Scientist: The target is the heat shock protein HspQ, with this sequence: MAPTARFYIGQIVYHRRLAYRGVVVDADPEYSGSDAWYDSVARSRPPRNEPWYRILVDGTEQETYVAERHLAPDPTGEPVRHPEVERSFRGYAEGRYQVDTH
The starting binder is a 92-residue minibinder of four helices: SGEEARRQAVFQEIIREIRSAPTQRAAVFIVSFVGELLDEDDIENLRKARPVLVAMLERSKEVLATTRSPGLARLVRNIIAHLEELLERIRQ

Backbone model:
């Protein structure tokens, strides 16, 4: 059964456990990280066969890679402050970022 | 067991990385471990990870003390609060 992504590129989200917010810039249908040594500690972590997202973290220059189950839609919809936002999106409107439609 | 030995070796690698990496990389490393990899619902798993949690807390406090980024400071404060809660849960 193919996983279905719940969040879209340009969506503003927050991390349920760590209470930081950001904007989705990429989504993988399954975990694609290269750090195999993390596998030994992730026995009850989110399955590798669920969507994972790259998140531009609001108010920082940082990007995180987050399992779908740890994200929720950001209730505020406020803009995200990150140096890569302008390069990644066309603009911001109605609580979301606009991607190129090419 | 082989699995436990591998887990402990991974923990030592994480501690080494946290202590030696540049500030921003260390912060992302800590966020990723605490947010995605650590099983917080298993008290025994948390106890096994105690040395890592302590190292992460120490490094996070160093990051908070030196960063000039308000956003990174806010993120790191959230991480510190979370780590302190986890350590309190396993204090027994």
């Amino acid at each position: 059964m193919a996983p279905t992504a719940r969040f879209y590129i340009g969506q503003i989200v927050y991390h349920r456990r760590l209470a930081y917010r950001g904007v989705v810039v990429d989504a993988d249908p399954e975990y694609s990280g290269s750090d195999a040594w993390y596998d030994s500690v992730a026995r009850s972590r989110p399955p590798r066969n669920e969507p994972w997202y790259r998140i531009l973290v609001d108010g920082t220059e940082q990007e995180t890679y987050v399992a779908e189950r740890h994200l929720a839609p950001d209730p505020t919809g406020e803009p995200v402050r990150h140096p890569e936002v302008e390069r990644s999106f066309r603009g911001y409107a109605e609580g979301r970022y606009q991607v190129d439609t090419h | 067991s082989g699995e436990e030995a591998r887990r402990q070796a991974v923990f030592q690698e994480i501690i080494r990385e946290i202590r030696s990496a540049p500030t921003q990389r260390a912060a992302v490393f800590i966020v990723s471990f605490v947010g995605e990899l650590l099983d917080e619902d298993d008290i025994e798993n948390l106890r096994k990870a105690r040395p890592v949690l302590v190292a992460m807390l120490e490094r996070s406090k160093e990051v908070l003390a030196t960063t000039r980024s308000p956003g990174l400071a806010r993120l790191v404060r959230n991480i510190i609060a979370h780590l302190e809660e986890l350590l309190e849960r396993i204090r027994q």

Colleague: Everything here, structures and outcomes alike, is a computed prediction of binding; no assay stands behind it. On the target, the site combines a helix around Trp37, Tyr38 and Val41, strand residues such as Tyr20, Trp52 and Tyr65, and loops carrying Arg17, Arg43 and Arg45. The binder's helices 1 and 2 cover Trp37, while its helix 4 reaches target Leu18 and Tyr20. Binder Glu36 hydrogen-bonds to target His15 and His70.

Scientist: The first step is glycine 71 to valine, in binder helix 4. The glycine only grazes target Gly59. What does a larger side chain do?

Colleague: It leaves the score essentially unchanged, so the baseline stays. Val71 now rests against target Gly59, but this small extra contact probably adds little.

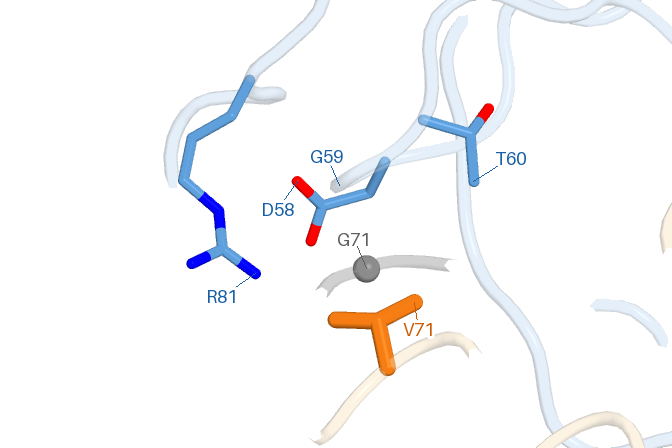
Glycine 71 to valine in the binder, old side chain gray and new one orange, with target residues Asp58, Gly59, Thr60 and Arg81 in blue. Throughout, dashed lines are the polar contacts of just the one model drawn; the text counts only contacts that most of the models share.

Scientist: Next is arginine 74 to glutamate, also in helix 4. Arg74 sits near target Arg81, positive beside positive. Does reversing the charge matter?

Colleague: Predicted affinity is about the same, and the baseline is kept. Glu74 makes no steady contact with the target. The relief of like charges seems to count for little, perhaps because this position is only loosely engaged.

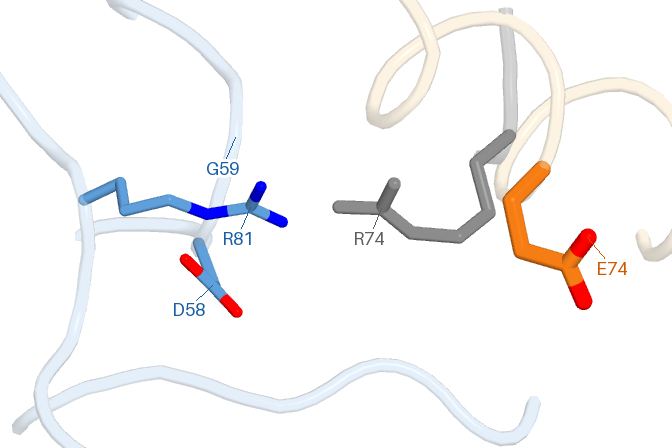
Arginine 74 to glutamate in the binder, with target residues Asp58, Gly59 and Arg81.

Scientist: This step has four substitutions: isoleucine 14 to valine, leucine 37 to asparagine, leucine 38 to methionine and glycine 71 to isoleucine. Ile14 lies on target Trp37, and Leu37 on target Tyr38 and Val41. The backbones of Leu37 and Leu38 bond to target Arg45, and Gly71 just reaches target Gly59.

Colleague: The combination ranks far worse and is dropped. The model has no trustworthy placement for it, so there are no new contacts to interpret. Putting polar asparagine among greasy neighbors is a plausible contributor, but the four cannot be separated.

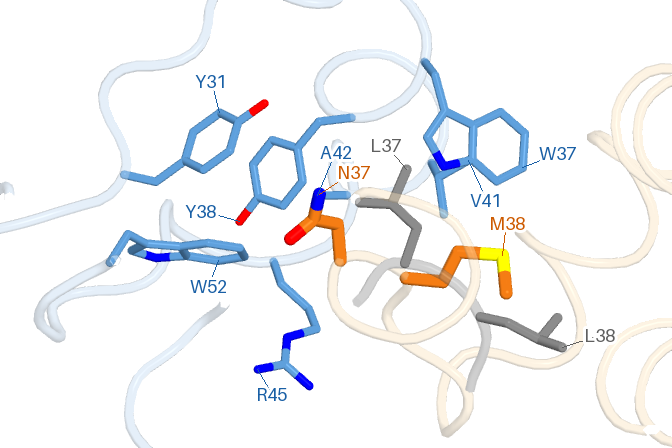
Leucine 37 to asparagine and leucine 38 to methionine in the binder, with target residues Tyr31, Trp37, Tyr38, Val41, Ala42, Arg45 and Trp52.

Scientist: Now glutamate 36 to lysine, in helix 2. Besides bonding to target His15 and His70, Glu36 bonds to the backbone of target Ala67 and lies against target Trp52 and Val66. What happens when its charge is reversed?

Colleague: The variant is superior by the score and becomes the baseline. The binder shifts, and Lys36 hydrogen-bonds to target Tyr31 while lying along target Tyr38 and Trp52. Lysine's long chain probably suits these aromatic neighbors, replacing one set of partners with another.

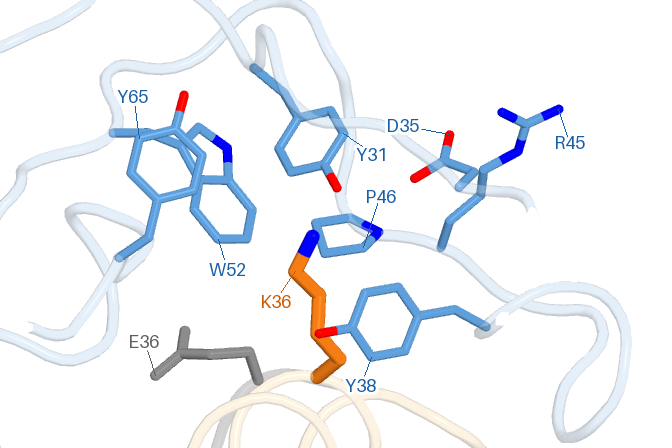
Glutamate 36 to lysine in the binder, with target residues Tyr31, Asp35, Tyr38, Arg45, Pro46, Trp52 and Tyr65.

Scientist: From that baseline, the substitution is serine 69 to valine, in a binder loop. Ser69 hydrogen-bonds to the backbone of target Gly59.

Colleague: There is no real change in the ranking, and the baseline stands. Val69 cannot make that side-chain bond and only brushes target Gly59. The lost bond was probably worth little.

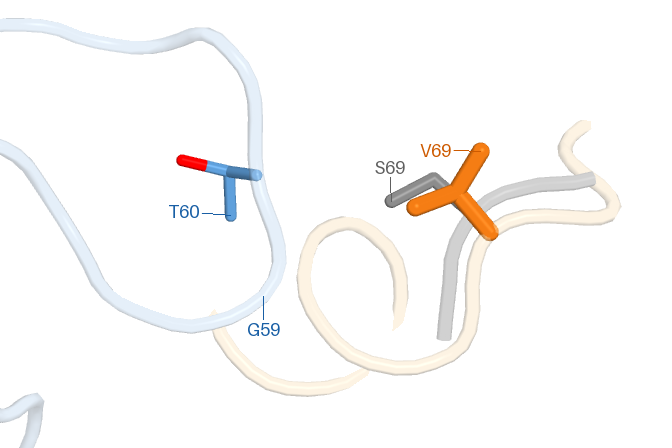
Serine 69 to valine in the binder, with target residues Gly59 and Thr60.

Scientist: Serine 69 to valine returns with valine 28 to alanine, alanine 49 to valine and leucine 75 to isoleucine. Val28 and Ala49 have only slight contact with target Gln62 and Val41, while Leu75 lies on target Tyr20.

Colleague: As a set, they score level with the baseline, which is retained. Val49 now meets target Val41, Val69 touches target Thr60, and Ile75 keeps target Tyr20. The backbone at Ala28 bonds to target Gln62, but binder Ile79 loses target Leu18. Small gains and losses may simply cancel.

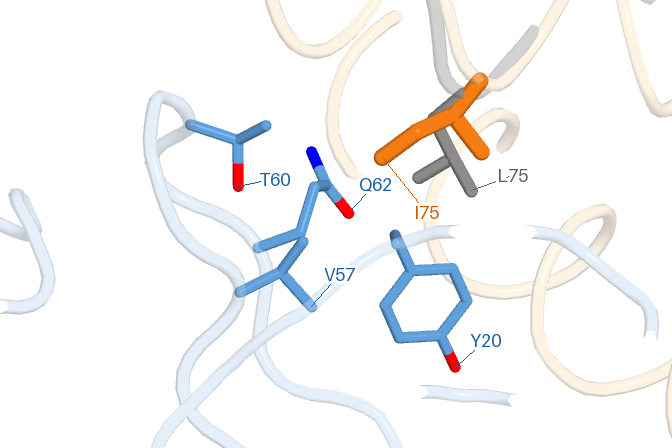
Leucine 75 to isoleucine in the binder, with target residues Tyr20, Val57, Thr60 and Gln62.

Scientist: Next comes glutamine 24 to proline, in helix 2. Gln24 has light contact with target Glu61 and Gln62.

Colleague: This is expected to reduce affinity greatly, so it is not carried forward. No reliable bound arrangement emerges. Proline tends to disrupt a helix, so the likely damage is to the binder's own shape rather than to one contact.

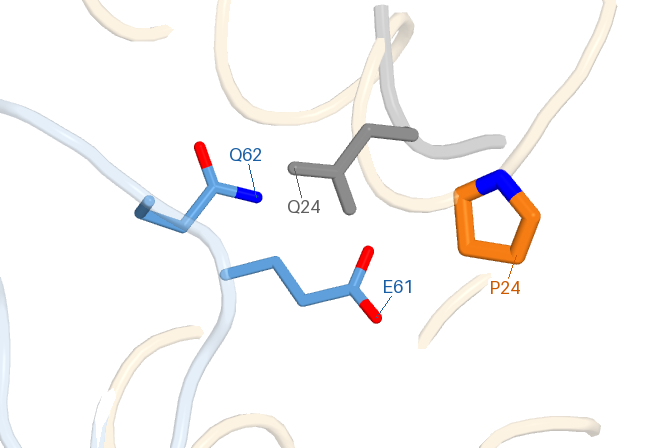
Glutamine 24 to proline in the binder, laid onto the earlier design's pose, with target residues Glu61 and Gln62.

Scientist: Four substitutions again: serine 32 to tyrosine, aspartate 39 to leucine, valine 52 to arginine and arginine 74 to glutamine. Only Asp39 has steady target contacts, a salt bridge with Arg69 and a hydrogen bond to His70.

Colleague: The set ranks about equal, leaving the baseline in place. Tyr32 reaches target Trp52 and Tyr65, and Leu39 lies on target Arg69 and His70. Arg52 and Gln74 touch nothing steadily. The pose shifts and Lys36 leaves target Tyr31. New nonpolar contact may offset the lost charge pairing, though the set hides each share.

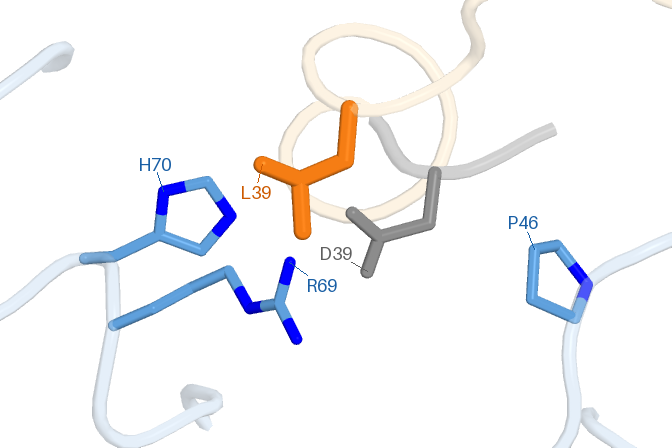
Aspartate 39 to leucine in the binder, with target residues Pro46, Arg69 and His70.

Scientist: This step joins serine 32 to methionine, asparagine 45 to tryptophan, asparagine 78 to arginine and histidine 82 to arginine. Ser32 has no steady contact. The side chains of Asn45, Asn78 and His82 bond to the target backbone at Val41, Leu18 and Arg17 respectively.

Colleague: Predicted affinity is lower, and the baseline remains. Met32 gains target Trp37 and Tyr65, and Trp45 covers target Ser40 and Val41. Arg78 rests on target Ala19, while Arg82 scarcely meets target Arg17 and Leu18. Three polar links to the target backbone disappear, which probably outweighs the added bulk, but no single substitution can be blamed.

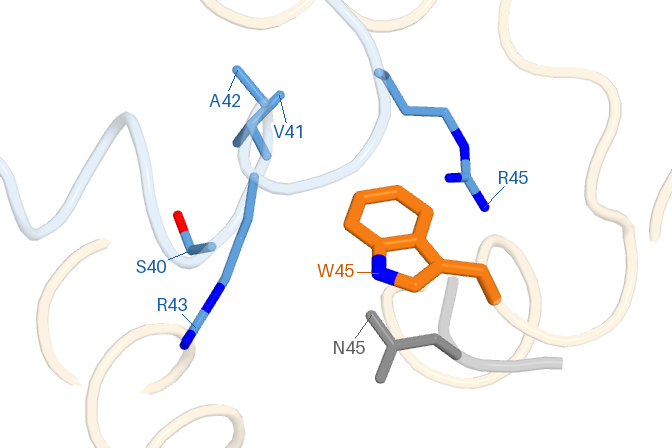
Asparagine 45 to tryptophan in the binder, with target residues Ser40, Val41, Ala42, Arg43 and Arg45.

Scientist: Now isoleucine 18 to valine, phenylalanine 29 to tyrosine, serine 32 to alanine, and lysine 36 back to glutamate. Phe29 lies on target Trp37, and Lys36 holds target Tyr31, Tyr38 and Trp52. Ile18 and Ser32 have no steady contacts.

Colleague: Together they rank better and form the new baseline. Glu36 regains target His15, His70 and the backbone of Ala67 as the pose shifts. Tyr29 keeps target Trp37, Ala32 now touches it too, and Val18 remains without contact. The recovered polar bonds may help, but the credit cannot be divided.

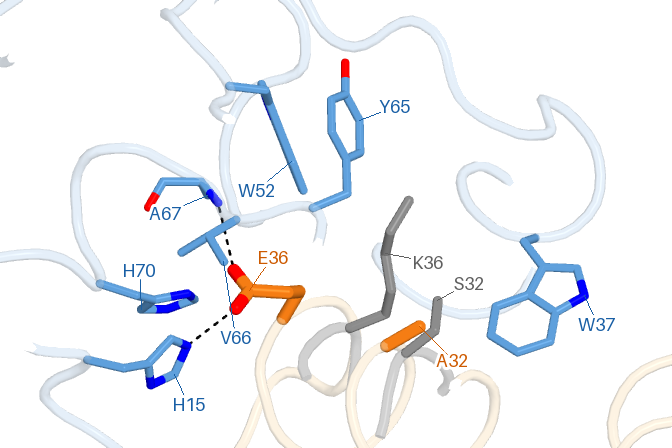
Lysine 36 to glutamate and serine 32 to alanine in the binder, with target residues His15, Trp37, Trp52, Tyr65, Val66, Ala67 and His70.

Scientist: Asparagine 78 to glutamate is next, on its own. The Asn78 side chain bonds to the backbone of target Leu18 and Ala19.

Colleague: The variant is inferior by a large margin, so the baseline is unchanged. Glu78 still lies on target Leu18 but makes neither bond. A negatively charged side chain seems a poor replacement for asparagine's neutral amide here.

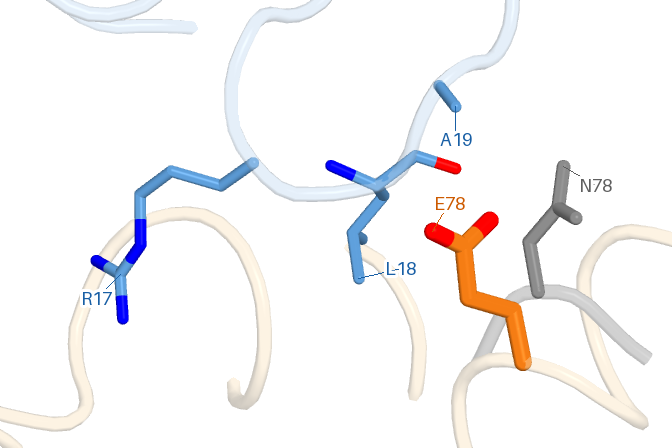
Asparagine 78 to glutamate in the binder, with target residues Arg17, Leu18 and Ala19.

Scientist: Position 36 comes up again: glutamate 36 to arginine. Glu36 currently bonds to target His15, His70 and the backbone of Ala67.

Colleague: It ranks worse, and Glu36 stays in the baseline. The binder shifts, and Arg36 lies against target Trp37, Tyr38, Val41 and Ala42, bonding to the backbone of Ala42. Losing the glutamate's polar partners is a likely cost. Positive charge alone cannot be the fault, since lysine did well here in an earlier background.

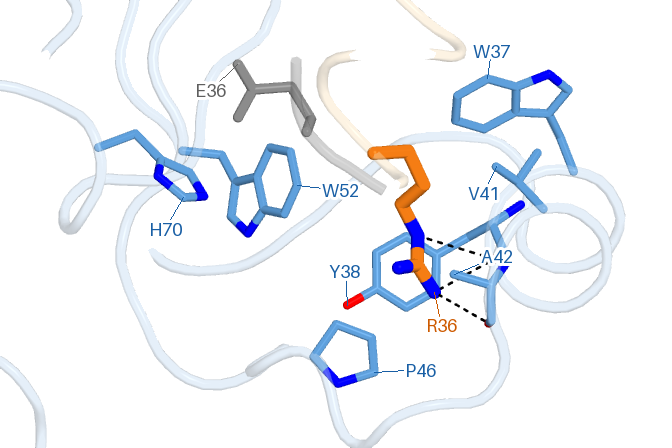
Glutamate 36 to arginine in the binder, with target residues Trp37, Tyr38, Val41, Ala42, Pro46, Trp52 and His70.

Scientist: Glutamate 3 to aspartate, near the start of helix 1, keeps the charge and shortens the side chain. Glu3 paired with target Arg43 in the starting design but has no steady contact in the current baseline.

Colleague: Predicted affinity is much higher, and Asp3 joins the baseline. Yet Asp3 touches nothing steadily either. Elsewhere, binder Val10 meets target Trp37, Phe11 meets Ser40, and Glu13 bonds to Trp37, while Tyr29 leaves Trp37. These contacts do not explain so large a gain.

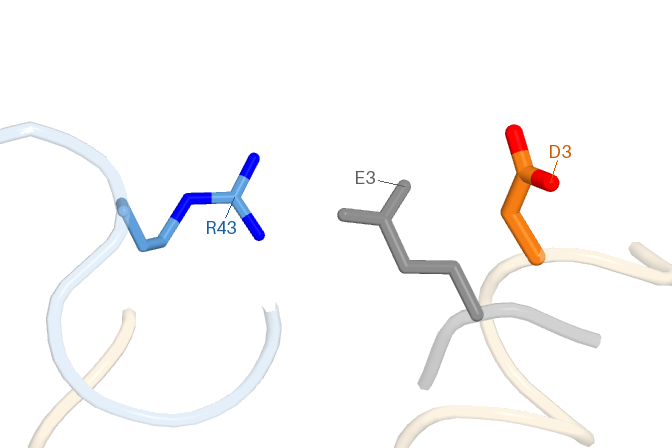
Glutamate 3 to aspartate in the binder, with target residue Arg43.

Scientist: Isoleucine 79 to leucine, in helix 4, is a nonpolar exchange. Ile79 lies on target Leu18.

Colleague: The score barely moves, so Ile79 is kept. Leu79 covers the same target leucine, and the two side chains are similar enough in size and greasiness to be nearly interchangeable.

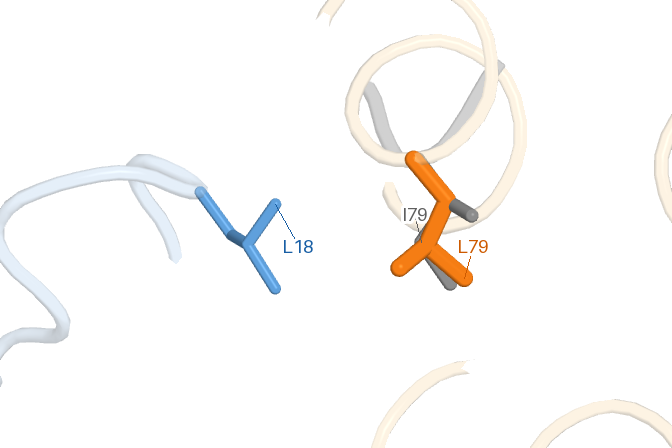
Isoleucine 79 to leucine in the binder, with target residue Leu18.

Scientist: Tyrosine 29 to lysine follows. In this baseline, Tyr29 lies across target Glu63, Thr64 and Tyr65.

Colleague: It comes out level, and tyrosine stays. Lys29 only skims target Gln62 and Glu63, and binder Asp41 loses its salt bridge with target Arg45. Lysine's positive charge near target Glu63 may compensate for the lost aromatic contact.

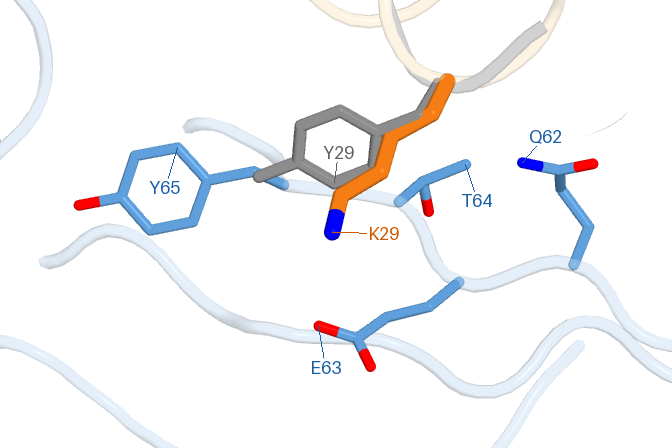
Tyrosine 29 to lysine in the binder, with target residues Gln62, Glu63, Thr64 and Tyr65.

Scientist: Then glutamate 13 to aspartate, in helix 1. Glu13 hydrogen-bonds to target Trp37. Is the shorter acid enough?

Colleague: Affinity is expected to be about the same, and the baseline holds. Asp13 has no steady target contact, perhaps because it is too short. That bond to target Trp37 appears dispensable.

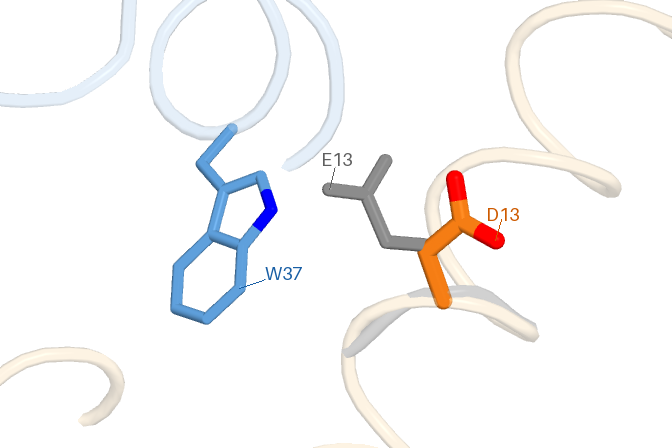
Glutamate 13 to aspartate in the binder, with target residue Trp37.

Scientist: Another combination: isoleucine 14 to glutamate, glutamate 17 to glutamine, valine 28 to alanine and phenylalanine 33 to valine. Ile14, Glu17 and Phe33 all contact target Trp37. Phe33 also meets target Tyr31 and Tyr65, and Val28 lies on target Gln62.

Colleague: The group ranks far worse and is set aside. In a shifted pose, Glu14 and Val33 lie near target Val41, Gln17 has no steady contact, and Ala28 barely reaches target Gln62. Binder Val10 also leaves target Trp37. Less nonpolar cover over that tryptophan is a reasonable explanation, but it belongs to the group.

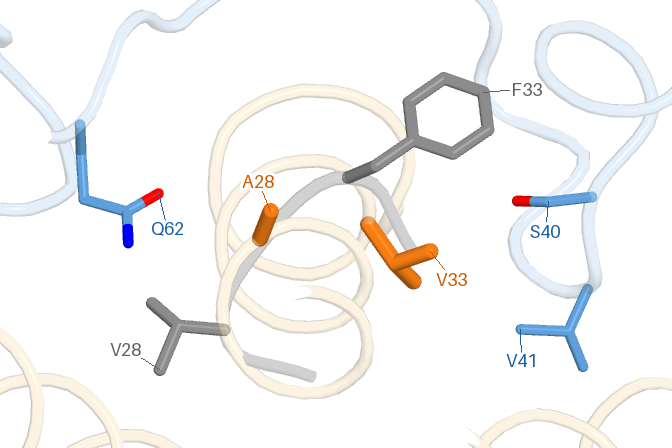
Phenylalanine 33 to valine and valine 28 to alanine, the old binder laid onto the new pose, with target residues Ser40, Val41 and Gln62.

Scientist: Histidine 82 to glutamate, in helix 4, places an acid beside target Arg17, which His82 already touches.

Colleague: The ranking is effectively unchanged, so histidine remains. Glu82 does form a salt bridge with target Arg17, but binder Asp41 loses its own with target Arg45. One charge pair may be offsetting the other.

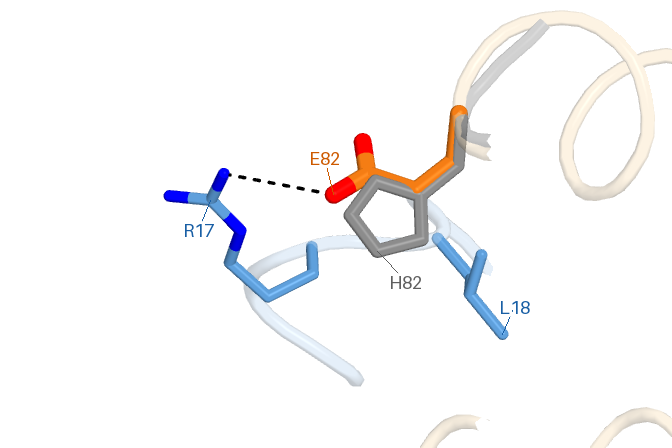
Histidine 82 to glutamate in the binder, with target residues Arg17 and Leu18.

Scientist: Tyrosine 29 to isoleucine revisits the residue beside target Glu63, Thr64 and Tyr65, this time with a purely nonpolar side chain.

Colleague: It is expected to reduce affinity sharply, and Tyr29 is retained. Ile29 turns to target Trp37, while binder Val10 leaves target Ala36 and Trp37 and Phe11 leaves Ser40. Isoleucine lacks the polar group that both tyrosine and lysine have, which may suit it poorly to this stretch.

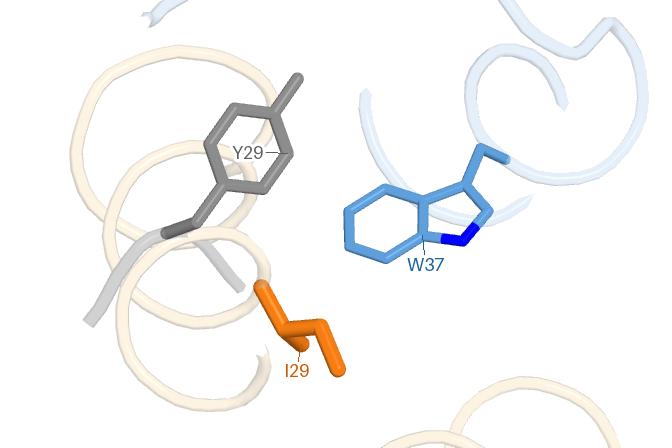
Tyrosine 29 to isoleucine, the old binder laid onto the new pose, with target residue Trp37.

Scientist: Which design stands at the end, and how does it differ from the start?

Colleague: The best is the baseline set by glutamate 3 to aspartate. It also carries valine 18, tyrosine 29 and alanine 32, with glutamate 36 as in the starting design. It ranks far better than the start, and its predicted interface is confident.
Final sequence: SGDEARRQAVFQEIIREVRSAPTQRAAVYIVAFVGELLDEDDIENLRKARPVLVAMLERSKEVLATTRSPGLARLVRNIIAHLEELLERIRQ

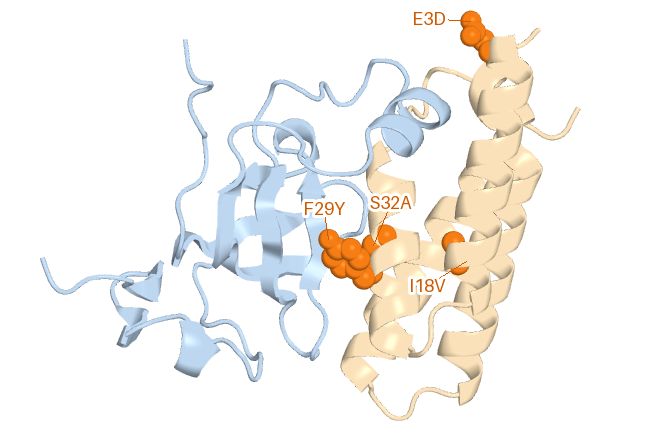
The whole final complex, target pale blue and binder pale orange, with side chains that differ from the start as orange spheres.

Scientist: What, then, does this target want from a binder?

Colleague: The predictions favor broad nonpolar cover over target Trp37, supplied in the final design by Val10, Ile14, Ile30, Phe33, Val34 and Leu37. Polar or smaller replacements at 14, 33 and 37 appear only in losing combinations, so keeping these residues is prudent rather than proven.

At 36, glutamate suits the final pose, reaching target His15, His70 and the Ala67 backbone. Arginine does worse there, though lysine improved an earlier pose. At 29, tyrosine or lysine is tolerated and isoleucine is not. At 78, asparagine's neutral amide is favored for its bonds to the target backbone; glutamate alone is strongly unfavorable, and arginine appears in a losing set.

Helix 4 also wants a nonpolar residue at 79 against target Leu18, where isoleucine and leucine serve equally. Position 82 is more forgiving: histidine and glutamate rank alike. Acids at 40 and 41 pair with target Arg17 and Arg45 in the final model, but neither was varied.

Avoid proline at 24, within helix 2. Aspartate at 3 is strongly favored, but with no contact to explain it, that is a result to keep rather than a rule to generalize. Nor does a new contact guarantee a gain: valine at 71 and glutamate at 82 both add one without improving the ranking.